# Shaping a nanobody against an Hpt domain

A histidine on a helix is the hallmark of Hpt domains, which use it to relay a phosphoryl group between signalling proteins. The target here is an Hpt domain-containing protein from Verrucomicrobiota, and the binder is a nanobody directed at a helical surface bearing a histidine. All structures and effects on binding described here are computed predictions, not laboratory measurements.

Target sequence: MSTDTPIDPEAIENLRALNPDDDDAFLKDIIGIFLEDTPQRIAELKQCLVSYDQPKFTRAAHSIKGSASNLGASLVRSVAEQIEHQSRNSGLGEMEPFIQKLESEFAVAKAELDRIAGL

Starting nanobody: EVQLVESGGGLVQAGGSLRLSCAASGFTFIKYNMDWYRQAPGKQRVVVASINLGGKPYYSNSVKGRFTISRDNAKNTVYLQMNSLKPEDTAVYYCAAEAIFGLGEDKLYWGQGTQVTVSS

Computed backbone of the complex, before any changes:
Amino acid sequence: MSTDTPIDPEAIENLRALNPDDDDAFLKDIIGIFLEDTPQRIAELKQCLVSYDQPKFTRAAHSIKGSASNLGASLVRSVAEQIEHQSRNSGLGEMEPFIQKLESEFAVAKAELDRIAGL
Amino acid sequence: EVQLVESGGGLVQAGGSLRLSCAASGFTFIKYNMDWYRQAPGKQRVVVASINLGGKPYYSNSVKGRFTISRDNAKNTVYLQMNSLKPEDTAVYYCAAEAIFGLGEDKLYWGQGTQVTVSS
Repeated sequence: MSTDTPIDPEAIENLRALNPDDDDAFLKDIIGIFLEDTPQRIAELKQCLVSYDQPKFTRAAHSIKGSASNLGASLVRSVAEQIEHQSRNSGLGEMEPFIQKLESEFAVAKAELDRIAGL
Repeated sequence: EVQLVESGGGLVQAGGSLRLSCAASGFTFIKYNMDWYRQAPGKQRVVVASINLGGKPYYSNSVKGRFTISRDNAKNTVYLQMNSLKPEDTAVYYCAAEAIFGLGEDKLYWGQGTQVTVSS
């Protein structure tokens, strides 16, 4: 399913179900955290390429994967997962195209999340 | 104070089942993704299952189809149901909590671990 949509609506409804009477306050909080944090984590990935810090790079990718999964940002999650697995197993070579893909998918996800949160 | 306390480990014959529990306190449980890791003797600690805020599970290939992670937000507890256990599942199993709000710390909080031993 989710390959053609930037945000899986089931994930959004699952978050709404956790606090159903709060006018989406919890959902908006989680969206806000993701939108603020992910650019910082992507910058961290780029810095780790310069510094050759493979463990920190892998942890940053893992964090993006986890937060994207909460919001149903399935393509962001998928790219972050590829980055995490490849960095863990094969080191930091040839990561720039993956990071560019991650940035592209984040931008698409952000546009839809802004609409969902009423921004 | 953050606490994660695992229980339910033990000795079991191959093919058997165990259910691990992890009781969490000291943080807002619904704001954390929860993981189970394991560390076999002489090996690195690796994730085997994760469950996100909305309850969606993820599994390593080595346990997929045999293990089931779940969370009970009312009890601040995460579970790992382990079926069709194999000797290679022998390890110390650790509960972990990862903050979703990324306050610059990359925090994984860890339990003390519970031993699972699978005899042939």

Numbering runs sequentially along each chain and follows no antibody scheme. In the starting model, CDR3 reaches the target's histidine, H62, along with its I30, I33 and D37. CDR1 meets target F26, D29, G66 and N70, while CDR2 lies against target L15, S69 and N70. Each variant mutates the incumbent, the best nanobody so far.

## CDR1 and the far end of CDR3

The first variant combines K31S and N33H. Binder K31 rests on target F26 and forms a salt bridge with D29, while binder N33 hydrogen-bonds to the target's N70 and G66 backbone. The pair scores far below the starting design. No reliable pose emerges, so either the lost charge or the bulkier ring could be responsible.

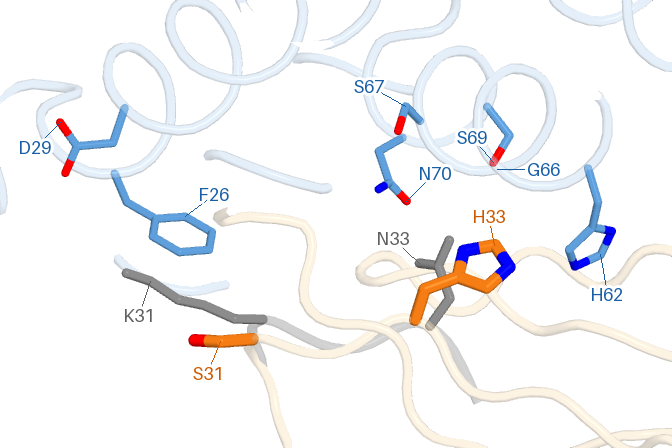
K31S and N33H near target F26, D29, G66 and N70, with old side chains gray, new ones orange and target residues blue. Only one of the repeated predictions is pictured each time, with dashes for its possible hydrogen bonds; the text follows the consensus of the predictions, so the two can differ.

L108Y changes a CDR3 leucine that has no consistent contact with the target. The modelled interface improves, and this variant becomes the incumbent. The tyrosine lies against target H62 and hydrogen-bonds to it, and binder L103 now touches target Q40. A ring tipped with a hydroxyl probably suits this polar surface better than leucine does.

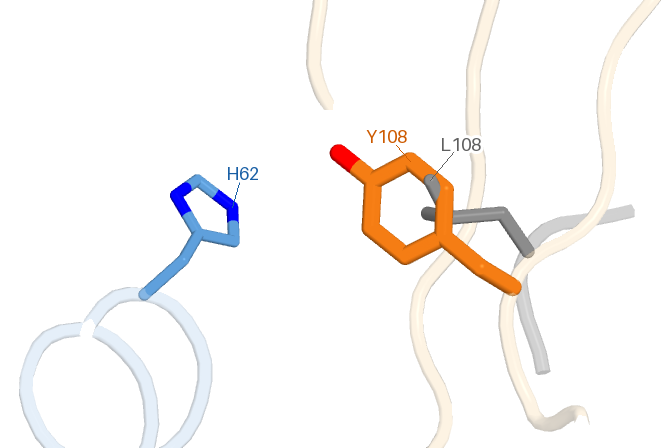
L108Y beside target H62.

N33L and Y108S replace the asparagine bonded to target G66 and N70 and the tyrosine on target H62. Together they are predicted to weaken binding greatly. The leucine touches target G66 but makes neither hydrogen bond, the serine finds no lasting partner, and binder K31 loses its salt bridge. Both mutations plausibly contribute.

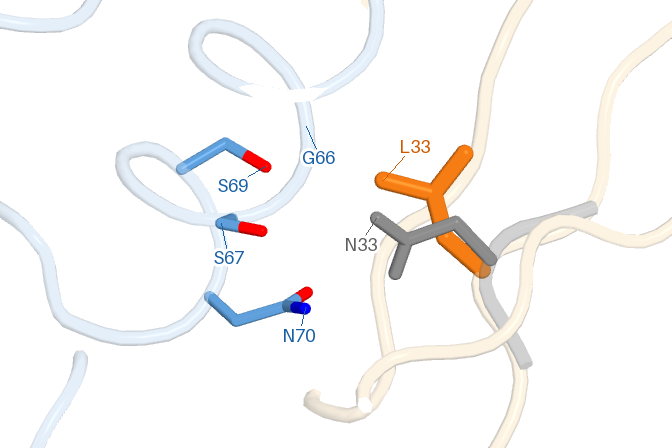
N33L near target G66, S67, S69 and N70.

## The CDR2 turn

L53Q comes with G54L. Binder L53 nestles among target L15, I30 and N70, bonding to the last through its backbone, and binder G54 grazes target N14 and L15. This variant underperforms badly in silico and has no dependable placement. A polar amide may suit the hydrophobic patch poorly, or the turn may lack room for leucine in place of glycine.

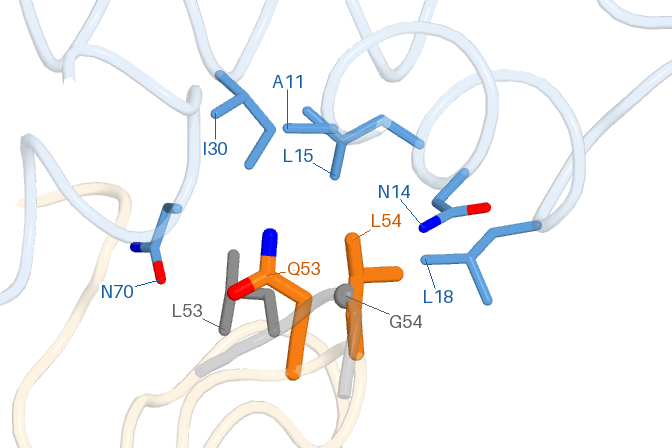
L53Q and G54L near target N14, L15, I30 and N70.

## CDR3 across the helices

E98Q removes the charge from a glutamate that touches and hydrogen-bonds to target S63. The mutation is expected to hurt. Glutamine still touches that serine, with a hydrogen bond to its backbone. Since the two side chains are similar in size, the result suggests that an acid is preferred here.

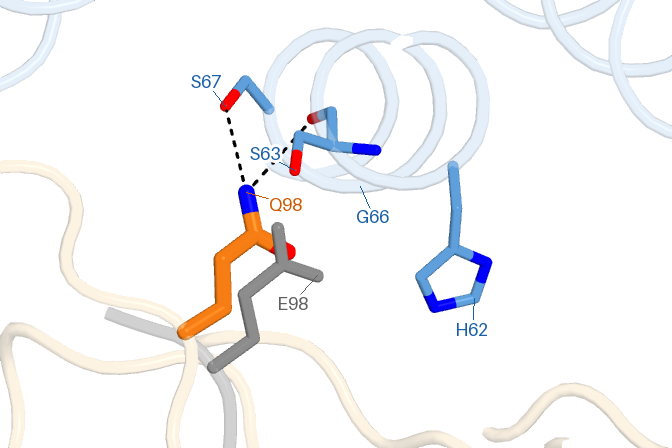
E98Q beside target H62 and S63.

E98D shortens the same acid, and L103V trims a leucine lying on target Q40 and R41. The variant outperforms the incumbent by a wide margin in silico, and both mutations are carried forward. Aspartate keeps the bond to target S63, and valine sits on target Q40 and E44. The binder's A99 backbone gains a bond to target R41 and its E105 reaches target R59, though its K31 and F101 lose some packing. Shorter side chains may let the loop settle better, but neither mutation can be credited alone.

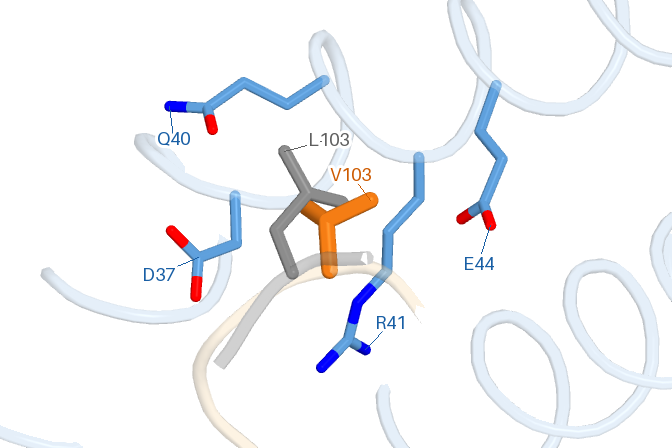
L103V among target D37, Q40, R41 and E44.

Next come I100L and K107Y. Binder I100 lies against target I30 and I33 and bonds through its backbone to target R41, whereas binder K107 has no stable partner. The modelled interface deteriorates sharply. Although the tyrosine hydrogen-bonds to target R41 and E44, the leucine only skims the surface, and binder A99 loses its backbone bond. Isoleucine's particular branching may be what seats the loop.

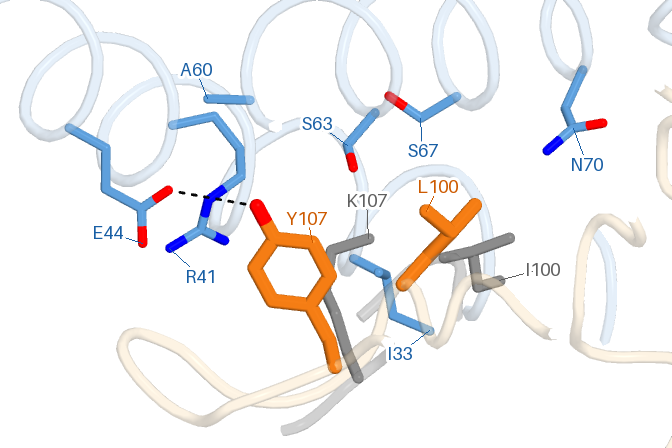
I100L and K107Y near target I33, R41, E44 and S67.

L53P and I100N alter the two binder side chains that share target I30, one also touching target L15 and the other target I33. The result falls far below the incumbent. The pose shifts, proline makes only glancing contact, and CDR2 loses its hold on target S69. The asparagine bonds to target D37 and R41, but these polar contacts apparently cannot replace the hydrophobic ones.

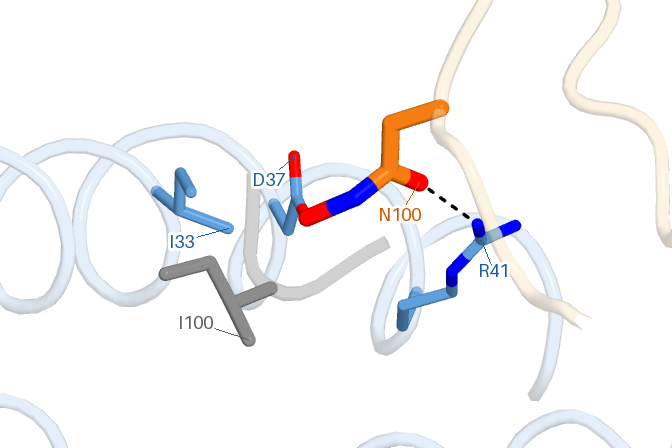
I100N near target I33, D37 and R41, with the old binder laid onto the new pose.

D98T and I100W exchange the acid bonded to target S63 and the isoleucine on target I30 and I33. Binding is predicted to weaken substantially. Threonine merely brushes target H62, while tryptophan spreads over target I30, I33, F34 and S67. Binder I30, K31 and L53 each lose a contact, so the large ring may displace its neighbours, although the missing acid could matter too.

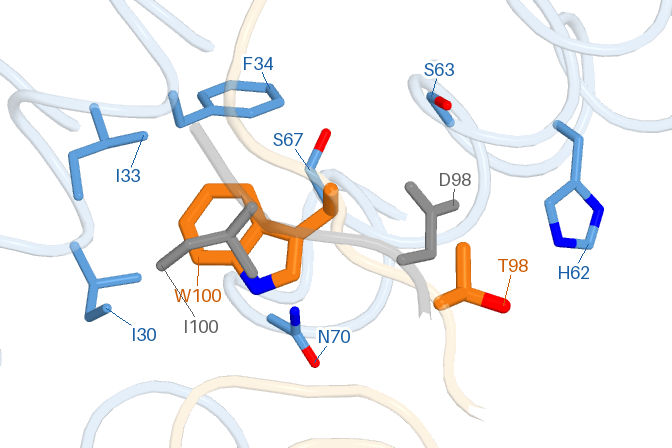
D98T and I100W near target I30, I33, F34, H62 and S63.

## The strands facing the histidine

D35H replaces an aspartate hydrogen-bonded to target H62, and G54S adds a side chain at the edge of target N14 and L15. The variant scores far below the incumbent, and its pose is uncertain. Losing the histidine's partner is one possible cause, and restricting the glycine's backbone freedom is another.

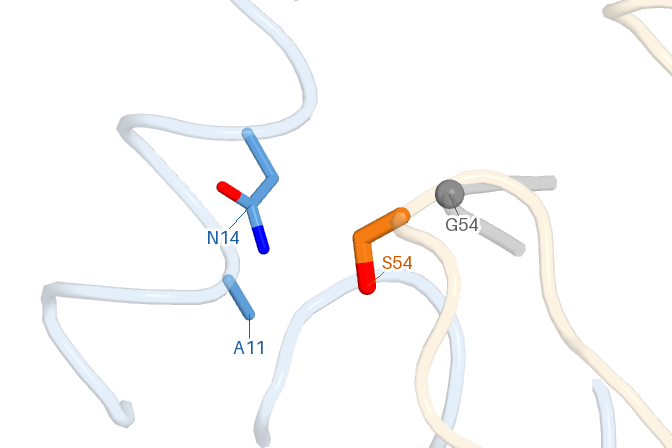
G54S beside target A11 and N14.

N33H returns, now with S50K. Binder N33 bonds to target G66 and N70, while binder S50 lightly touches target H62. This pair is expected to hurt severely, and no convincing complex forms in the model. Both replacements are larger, which may crowd a region where the chains approach closely.

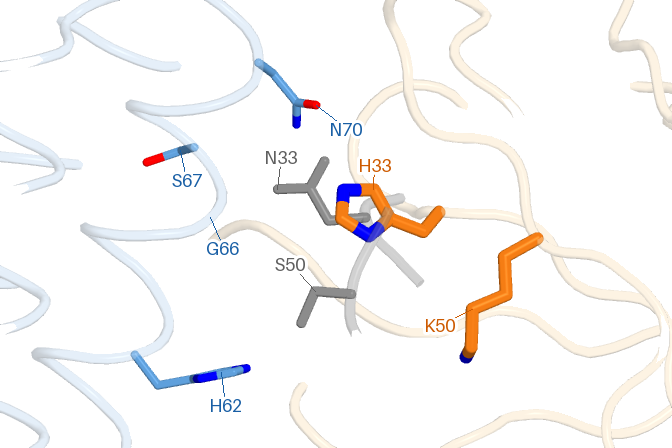
N33H and S50K near target H62, G66 and N70.

## The charged edges

G104R and K107W enlarge a glycine that grazes target E44 and a lysine with no settled contact. The modelled interface deteriorates markedly. Tryptophan lies on target R41 and E44, but arginine finds no steady partner, and the backbones of binder I100 and G102 lose their bonds to target R41. The added bulk seems to disturb the loop's fit.

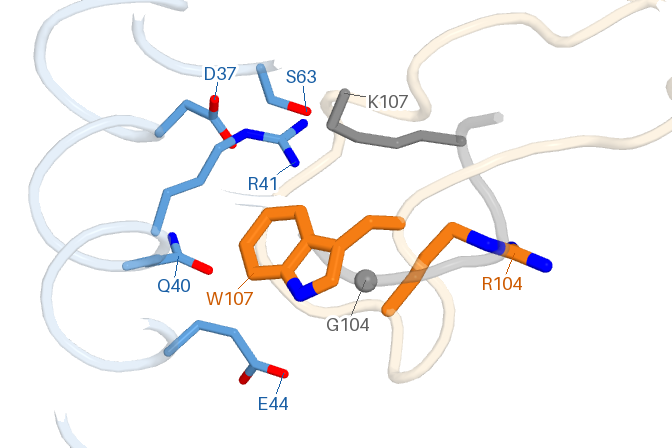
G104R and K107W near target Q40, R41 and E44.

I30L changes the binder isoleucine resting on target F26, and Y58D replaces a tyrosine lying against target S69 and R77. The pair is predicted to strengthen binding, and both mutations enter the incumbent. Leucine keeps the contact with target F26. Aspartate forms salt bridges with target K65 and R77, which plausibly outweigh repulsion from the target's nearby E81, though its effect is not isolated. Some CDR3 packing also rearranges.

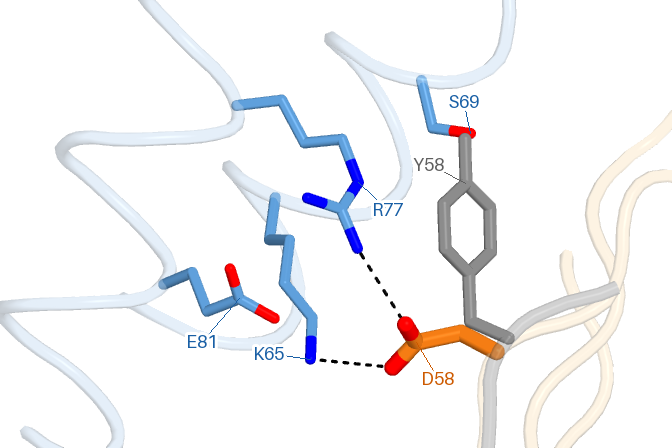
Y58D among target K65, S69, R77 and E81.

K31Y is paired with G104N. Binder K31 now touches target I33 while forming its salt bridge with target D29, and the binder's G104 backbone bonds to target E44. The variant scores about level with the incumbent, which stays. Tyrosine covers target F26, D29, I30 and I33 and hydrogen-bonds to the aspartate, but asparagine hardly reaches target E44, and binder K107 and Y108 each lose a hydrogen bond. Gains and losses may cancel.

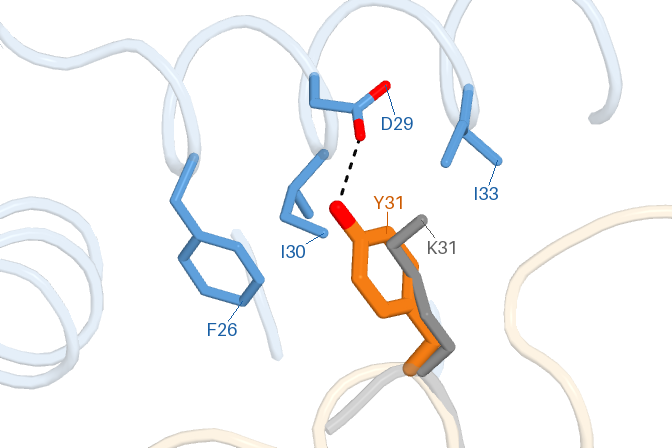
K31Y against target F26, D29, I30 and I33.

## The polar centre

S50N and D98Q lengthen a serine at the fringe of target H62 and the aspartate bonded to target S63. This variant underperforms heavily in silico. Asparagine makes no consistent contact. Glutamine touches target H62 and still bonds to S63, yet CDR3 loses backbone bonds to target R41 and E44. As with E98Q, a neutral amide appears a poor substitute for the acid.

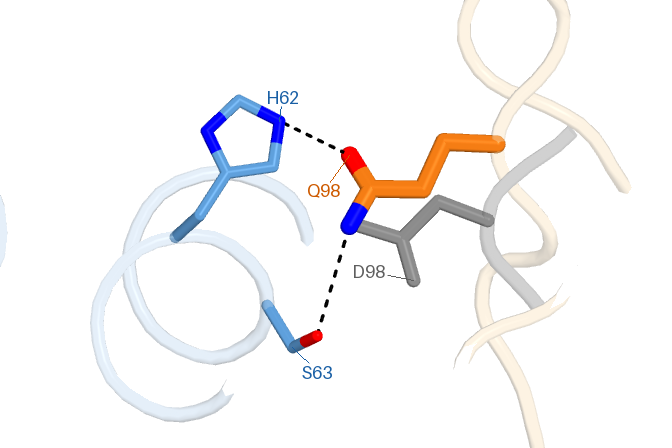
D98Q beside target H62 and S63.

N33Q and N52S replace two binder asparagines, the first bonded to target G66 and N70, the second bonded to target S69 and resting on N70. The modelled interface deteriorates greatly. Both new residues make only faint contact, and binder L53 and I100 slip off target I30. These hydrogen bonds probably depend on exact side-chain reach as well as polarity.

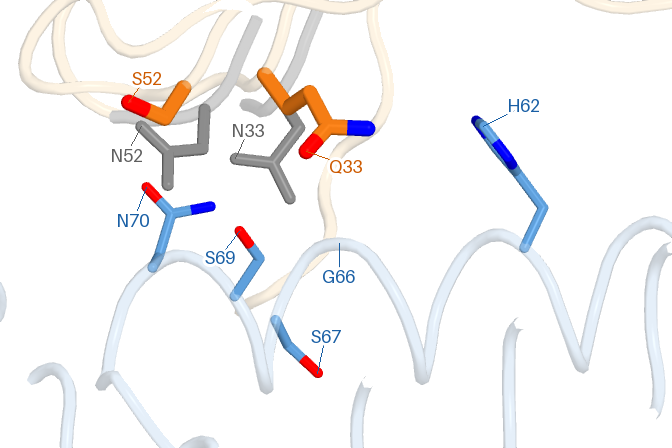
N33Q and N52S near target G66, S69 and N70.

## CDR1 and the outer stretch of CDR3

K31Y appears again, this time with F101S. The lysine contacts target D29 and I33, and the phenylalanine bonds to target R41 through its backbone. Predicted binding is essentially unchanged, so neither mutation is kept. Tyrosine makes the same broad contacts as before, serine only skims the target, and binder A99 loses its bond to target R41. Both mutations may be neutral, or one may offset the other.

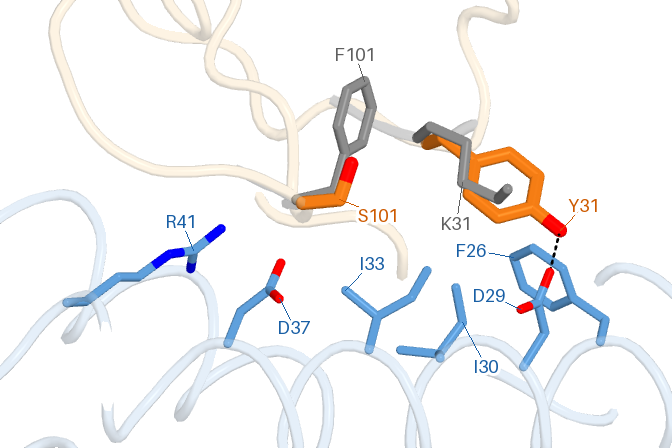
K31Y and F101S near target F26, D29, I33 and R41.

G102E and Y108S affect a glycine whose backbone bonds to target D37 and R41, and a tyrosine that now lies on target R59 and bonds to its backbone and to S63. The variant scores below the incumbent. Glutamate scarcely touches target D37, and serine has no regular partner. An acid facing another acid and the loss of the ring are both plausible costs.

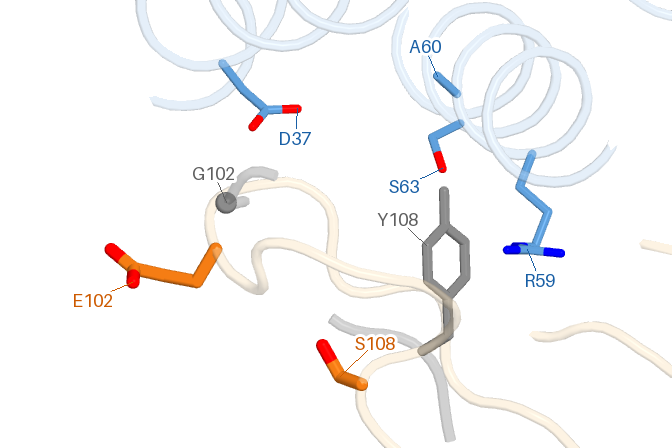
G102E and Y108S near target D37, R59 and S63.

K107Y and Y108D replace that same tyrosine and its neighbouring lysine, which bonds to target S63 but sits near the like charge of target R41. The pair is expected to hurt. Aspartate gains a salt bridge with target R59, but the new tyrosine makes no lasting contact, and binder I100 and F101 lose their backbone bonds to target R41. Better charge pairing apparently does not make up for a less well seated loop.

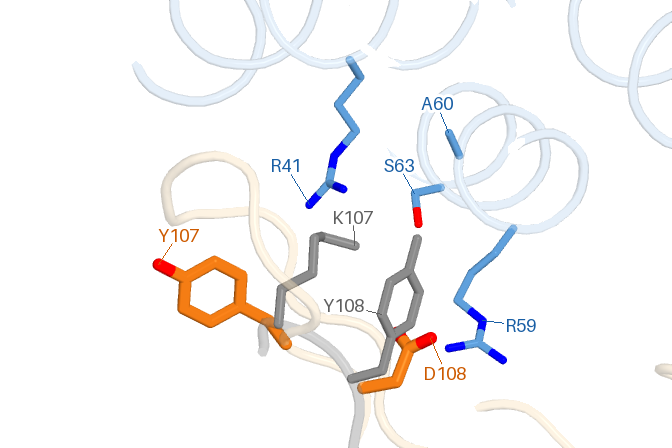
K107Y and Y108D near target R41, R59 and S63.

## The whole interface

The best design overall carries I30L, Y58D, E98D, L103V and L108Y. It scores far above the starting nanobody, and its interface is predicted with confidence.

Final nanobody: EVQLVESGGGLVQAGGSLRLSCAASGFTFLKYNMDWYRQAPGKQRVVVASINLGGKPDYSNSVKGRFTISRDNAKNTVYLQMNSLKPEDTAVYYCAADAIFGVGEDKYYWGQGTQVTVSS

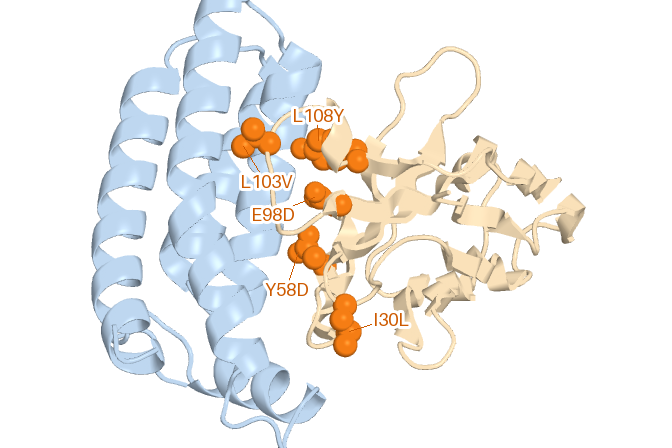
The final complex, with the target pale blue, the binder pale orange and the side chains that differ from the start as orange spheres.

The predictions favor a binder with closely fitted aliphatic side chains, L53 and I100, on the hydrophobic patch formed by target L15, I30 and I33. Beside these, they favor short polar residues along the histidine's helix: binder N33 and N52 for target G66, S69 and N70, and binder D35 and D98 for target H62 and S63. Only the preferences for tyrosine over leucine at binder position 108 and for an acid over an amide at 98 rest on single mutations. The others are inferred from pairs.

At the edges, the models favor an acid at binder position 58 facing target K65 and R77, a compact valine at 103, and the tyrosine at 108 near target R59 and S63. They also favor a CDR3 whose backbone can bond to target D37, R41 and E44, with glycine retained at binder position 102. Binder position 31 appears to accept either lysine or tyrosine.

The changes to avoid, according to these predictions, are enlarging the central polar residues, replacing binder G54, altering the shape or polarity of binder L53 and I100, and gaining a side-chain contact at the expense of several backbone bonds to target R41.